Scientist: The site on small ribosomal subunit protein uS10 combines a strand's polar backbone, greasy side chains and scattered charges. How does a nanobody satisfy all three?

The target is: MDAKDGKEELQSAQVHRIRITLTSKNVRSLEKVCADLIKGAKDKNLPVKGPVRMPTKVLSLTTRKTPCGEGSKTWDRYRLRLHKRLIDLQSPAETVKQITSISIEPEVEVEVTVAK

The starting binder is: QVQLQESGGGLVQAGGSLRLSCAASGRVNSIYTAGWYRQAPGKEREFVATIIIDGITNYADSVKGRFTISRDNAKNTVYLQMNSLKPEDTAVYYCAAFVEYDSDDEDYPFTLRLYWGQGTQVTVSS

Predicted structure:
Amino acid sequence: MDAKDGKEELQSAQVHRIRITLTSKNVRSLEKVCADLIKGAKDKNLPVKGPVRMPTKVLSLTTRKTPCGEGSKTWDRYRLRLHKRLIDLQSPAETVKQITSISIEPEVEVEVTVAK
Amino acid sequence: QVQLQESGGGLVQAGGSLRLSCAASGRVNSIYTAGWYRQAPGKEREFVATIIIDGITNYADSVKGRFTISRDNAKNTVYLQMNSLKPEDTAVYYCAAFVEYDSDDEDYPFTLRLYWGQGTQVTVSS
């Protein structure tokens, strides 16, 4: 009761559920950033899950660009494959901020979302 | 929407100095980790320097002692002071930063997103 109550209350008050969303057209870069982030979390002894592969998004755009309001004659004629990974962890917000600073790769989009 | 804008690039003779700036604009609460990366023609992007919100810095071995990264949180701006420049420092320099912005989602009040600048050319002549 004594040690468990103190530690659980302190950890619960400081620990947030964190979701890191990573998106890239370059799978190699994506896997590298994921590995670096997971290594950083494990080095700090944080509970971590992932990376979870999300369905690959294929973007094909048809847009209007004319000021006349006519249909666009310019189409996005190529498909872009966006690979997506999720990493879930539990961490104080300050620790997550340090971990996310470690691996920045071109073409890898990173978003960190903290739940209440 | 957040934008990063680099400035301060240009042509300089070897041994010279340049100071790059990276200003964040738009809905910016804070800049967390920011850094500089560079890419020479035909080569892969390489890490140059990073600075976290607490001011702790990290540098690539090739630039230690010559380059200094700093930040001005009041101006949402990150700087790279480049001294003793060499021809091999010639590259396009990119700013990257994790930026916190105001979320409209009350269930997720805190969001960091990585942004990249468009790059600024640095050319060091012999």

Colleague: Initially, binder CDR3 pairs with the backbone of target V110, V112 and V114, while binder Y37, F98, L114 and W116 surround target I104. Numbering is sequential along each chain. All structures, gains, losses and ties here are computed estimates, not measurements.

Scientist: What does Y32N+Y108I+P109E+F110Y do in round one?

Colleague: Computed binding goes up sharply, making this the current lead. N32 gives up tyrosine's hydrogen bond to target K97, while I108 and Y110 retain target T113 and V114. Binder E109 and D107 gain backbone bonds to target V114 and K116. Replacing proline frees a backbone NH, plausibly extending the pairing, though no edit is isolated.

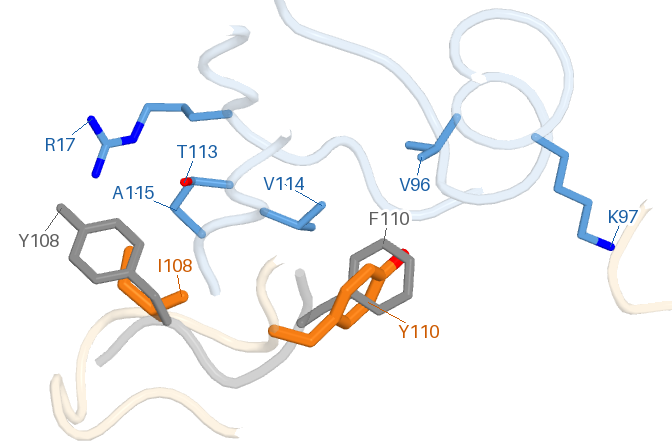
F110Y and Y108I near target T113 and V114, with old side chains gray, new ones orange and target residues blue. Throughout, dashed lines are the polar contacts of just the one model drawn; the text follows the consensus of the predictions, so the two can differ.

Scientist: And F98E+E109D on that lead?

Colleague: It ranks far worse. F98 touches target T100, S103, I104 and V110, whereas glutamate keeps only T100, probably suiting this greasy patch poorly. D109 holds its backbone bond but loses packing against target V114.

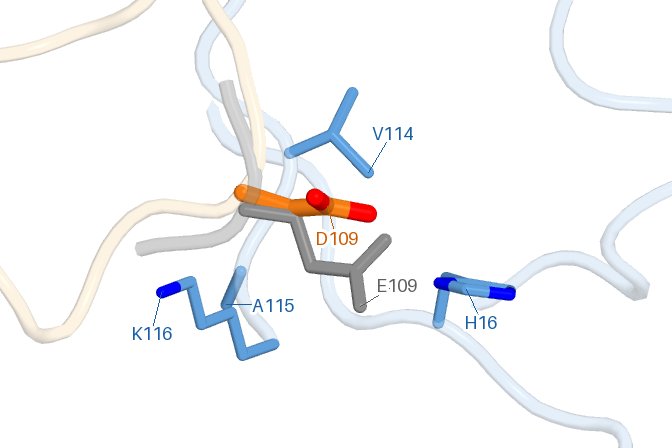
E109D beside target V114 and K116.

Scientist: What about T33I+E109D?

Colleague: That is a predicted loss. Isoleucine lacks threonine's hydroxyl, and the hydrogen bond to target T100 disappears. D109 keeps glutamate's contacts, but binder E106 loses its bond to target K116.

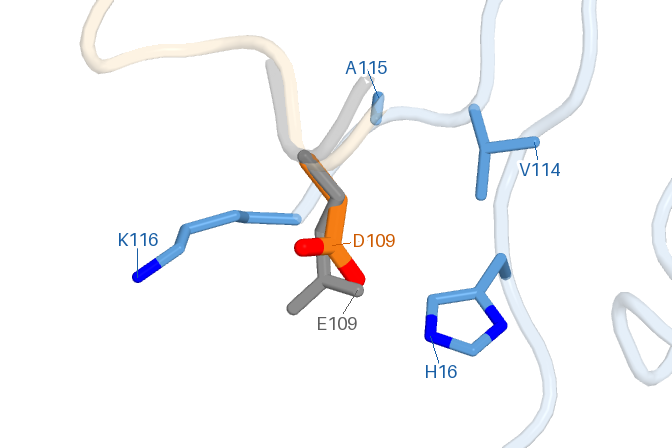
E109D with target H16, V114 and K116.

Scientist: How does I53V+D54L+I108M+L112I fare?

Colleague: Computed binding holds level, so the lead stays. Binder D54 and R113 lose salt bridges to target K97 and E111, while binder A96 gains target I104. V53 and I112 preserve the old contacts, and position 108 shifts from target T113 to A115.

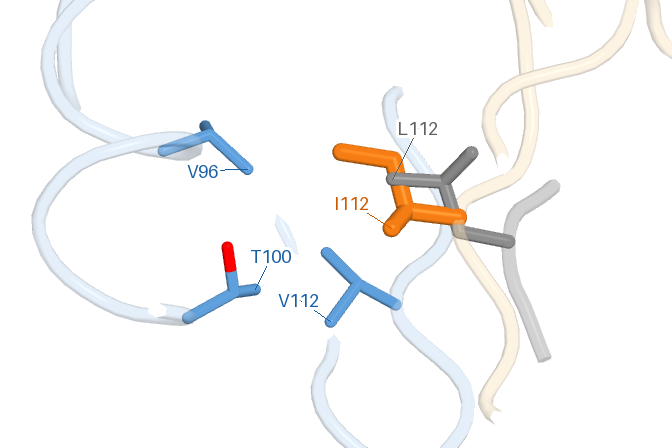
L112I near target V96, T100 and V112.

Scientist: And I52Y+D54Q+E109W+L114F?

Colleague: The set is predicted to be harmless, but is not adopted. W109 adds target H16, A93 and V96, Y52 trades target K97 for a hydrogen bond to S103, and F114 retains its backbone pairing. Q54 forfeits the salt bridge, so gains and losses may cancel.

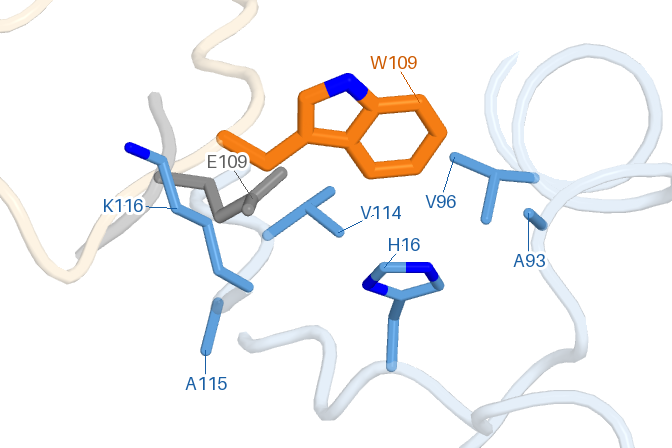
E109W among target H16, A93 and V96.

Scientist: What comes of E109D+T111I?

Colleague: The modelled interface improves, and this becomes the current lead. I111 lies against target E111, as threonine did, and D109 keeps its backbone bond with less packing. The contacts don't explain the gain, though isoleucine's preference for strands may contribute.

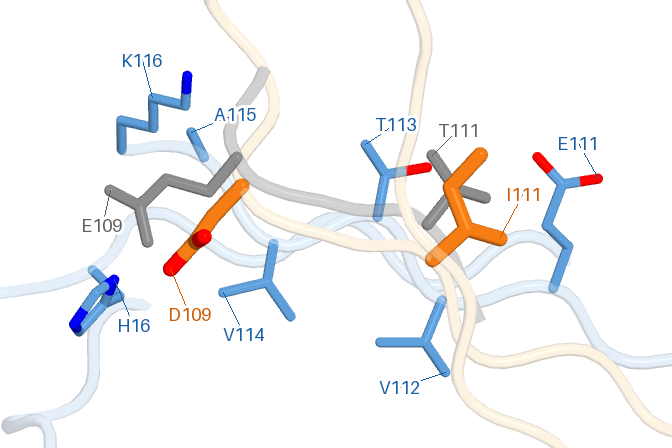
E109D and T111I along target E111 through K116.

Scientist: From there, I111F+L114V?

Colleague: Computed binding goes down. F111 additionally reaches target T113, but V114 exchanges leucine's contact with target I104 for V110. Valine may be too short to cover that patch.

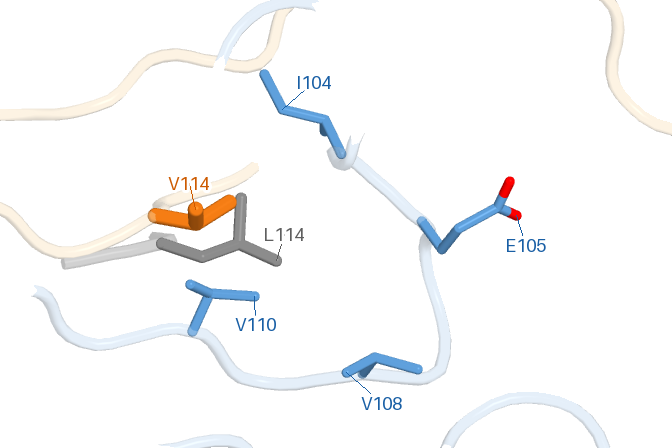
L114V near target I104 and V110.

Scientist: Suppose two neighbours swap, I108D+D109I?

Colleague: The swap ranks worse. D108 still meets target T113, and I109 adds packing against target H16, V114 and A115. Perhaps the acid is better placed beside positively charged target K116, although no salt bridge appears there.

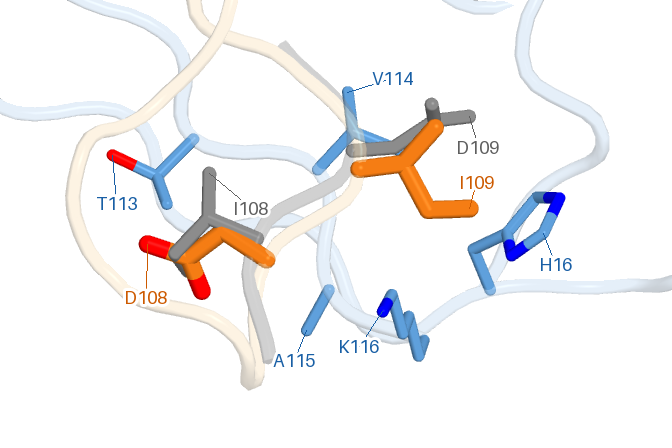
D109I and I108D beside target H16, T113 and K116.

Scientist: What happens with T33R+A96K+E106R+L112S?

Colleague: A large predicted loss. Binder positions 33, 37, 96 and 116 all let go of target I104. S112 keeps its backbone bond without leucine's packing against target V112, and R106 loses the bond to target K116. Three new positive charges may also sit badly on a surface bearing lysines and hydrophobic groups.

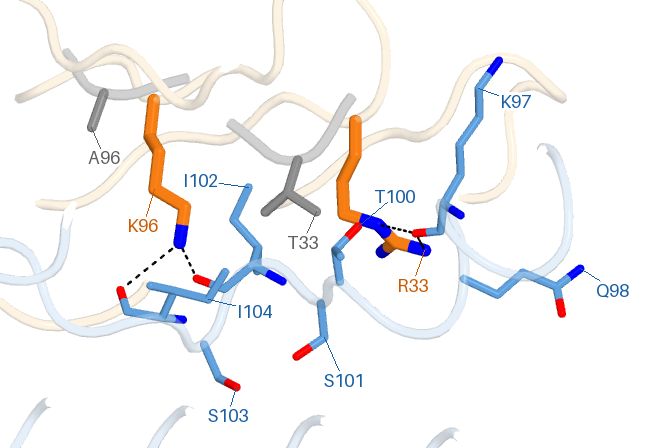
T33R and A96K near target K97, S101 and I104.

Scientist: And N32Y+Y101T+I108V+D109P?

Colleague: The modelled interface deteriorates badly. Y32 trades a hydrogen bond to target S101 for contact with K97, position 101 stays out of steady contact, and V108 retains target T113. Proline cannot donate the backbone bond to target V114, which supports the reading of round one.

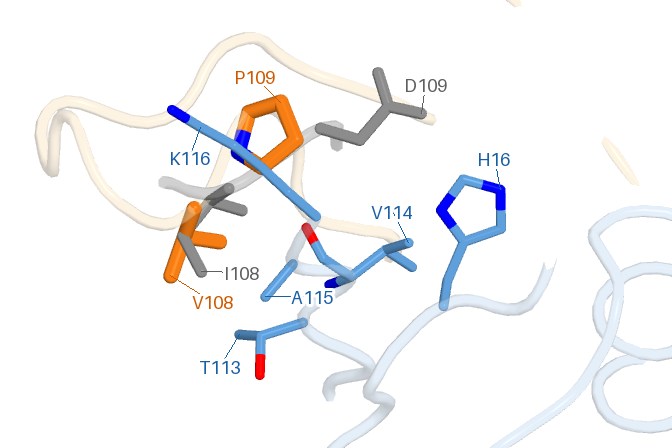
D109P and I108V alongside target T113 and V114.

Scientist: How about S30Q+T33Y+I52Q+D107I?

Colleague: Computed binding goes down steeply. Position 33 leaves target I104 for S101, suggesting tyrosine fits poorly. Positions 30 and 52 only graze the target beforehand, and I107 keeps its backbone bond, so the cause is uncertain.

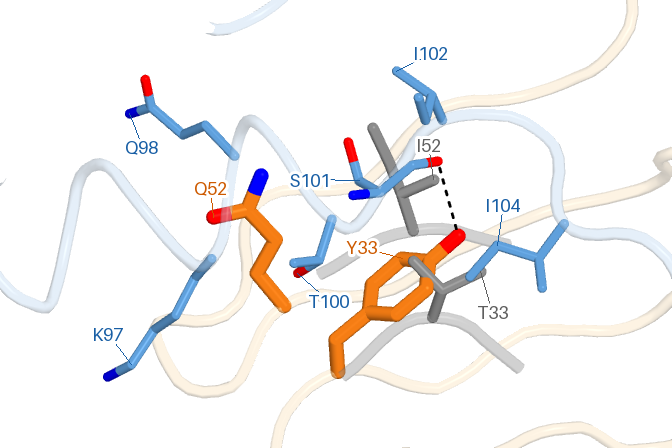
T33Y and I52Q near target K97, S101 and I104.

Scientist: What does F98D+L112N give?

Colleague: It is predicted to be very harmful. F98 covers target I102, I104 and V110, and L112 covers target V112. With both made polar, the binder cannot be placed reliably, so lost hydrophobic burial is only a likely explanation.

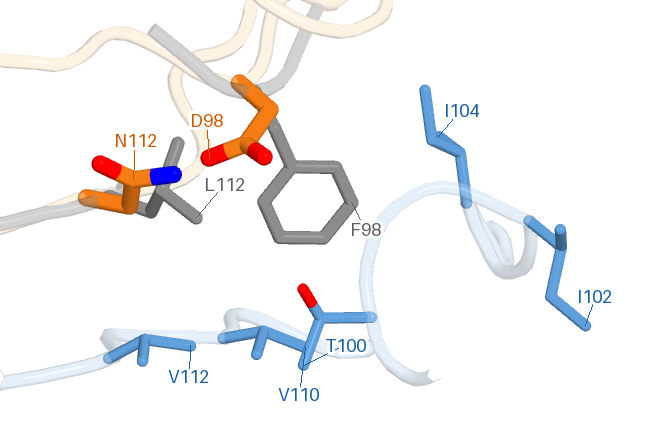
L112N and F98D with target I104, V110 and V112.

Scientist: And I53W+D54Y+I111N+R113Y?

Colleague: This ranks much worse. W53 retains target K97, and Y54 and N111 gain hydrogen bonds to target Q98 and T113. However, position 111 leaves target E111, and Y113 cannot replace arginine's salt bridge to it. Round four tolerates losing that bridge, so it is unlikely to be the whole story.

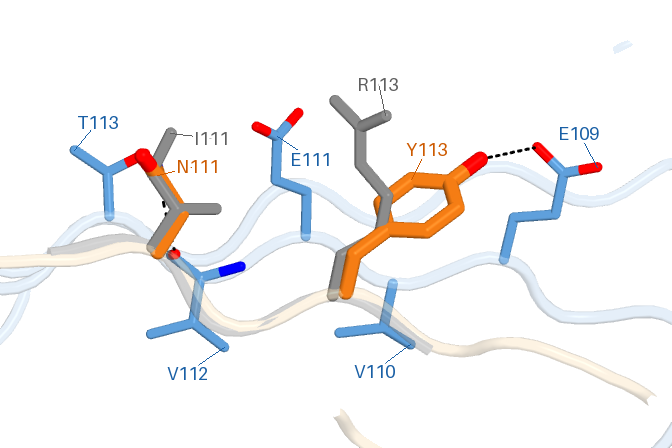
R113Y and I111N beside target E111 and T113.

Scientist: What of D54N+A96M+D109E+L114Y?

Colleague: The predicted loss is large. Y114 adds a hydrogen bond to the backbone of target T100, but M96 loses target I104, and binder F98 loses target I104 and V110. N54 sheds only a faint contact, and E109 stays paired. Added bulk may disrupt the hydrophobic cluster.

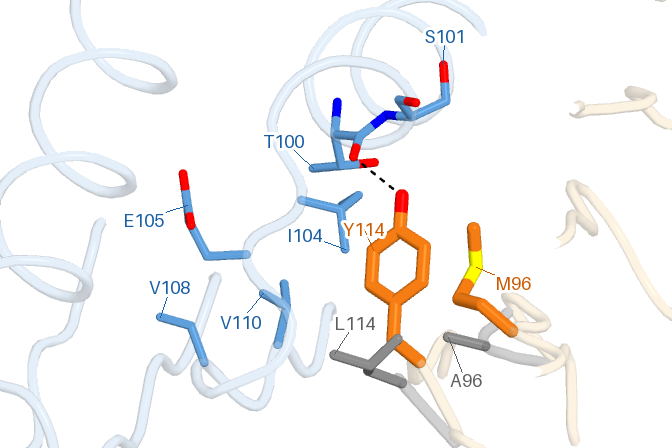
L114Y and A96M around target T100, I104 and V110.

Scientist: How does D109Q+L114I compare?

Colleague: It ranks worse. Q109 gains a hydrogen bond to target H16, but I114 loses leucine's backbone bond to target V110, and binder F98 also leaves that residue. The new bond may not repay the disturbed pairing.

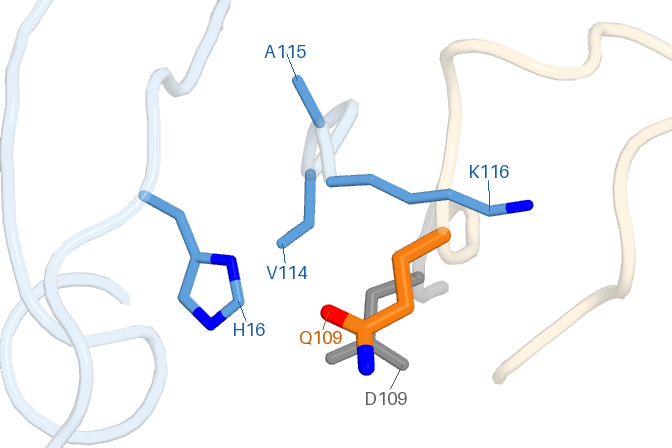
D109Q near target H16 and K116.

Scientist: And N32Q+D107Y?

Colleague: Computed binding goes down markedly. The longer Q32 loses asparagine's hydrogen bond to target S101. Y107 keeps the backbone bond to target K116 but removes a nearby negative charge. Either could matter.

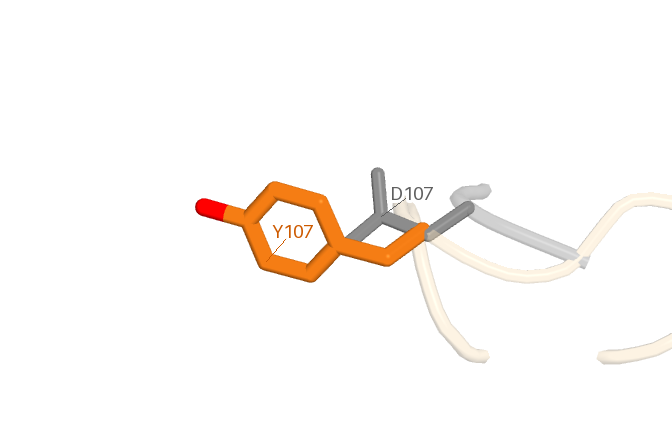
D107Y, with no target residue close enough to draw.

Scientist: Which design is best overall?

Colleague: The lead from round six, which ranks far better than the start and carries Y32N+Y108I+P109D+F110Y+T111I.

Its sequence is: QVQLQESGGGLVQAGGSLRLSCAASGRVNSINTAGWYRQAPGKEREFVATIIIDGITNYADSVKGRFTISRDNAKNTVYLQMNSLKPEDTAVYYCAAFVEYDSDDEDIDYILRLYWGQGTQVTVSS

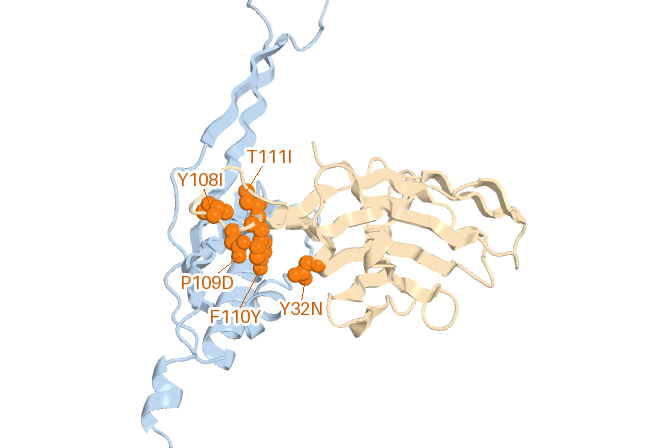
The whole final complex, target pale blue and binder pale orange, with side chains that differ from the start as orange spheres.

Scientist: So what does this target want?

Colleague: The predictions favor a CDR3 strand whose positions 107, 109, 110, 112 and 114 pair with the target backbone from V110 to K116. Binder position 109 needs a free NH, and the best combination has aspartate there and isoleucine at 111. They also favor hydrophobic cover for target I104, V110 and V112 from binder Y37, F98, L112, L114 and W116, with small T33 and A96 alongside. More tentatively, they favor binder N32 and acids at 106 and 107, near target K116.

Since edits come in groups, individual blame is inferred, but the predictions argue against proline at binder 109, acids at 98, polar residues at 112, bulk at 33 or 96, and valine, isoleucine or tyrosine at 114.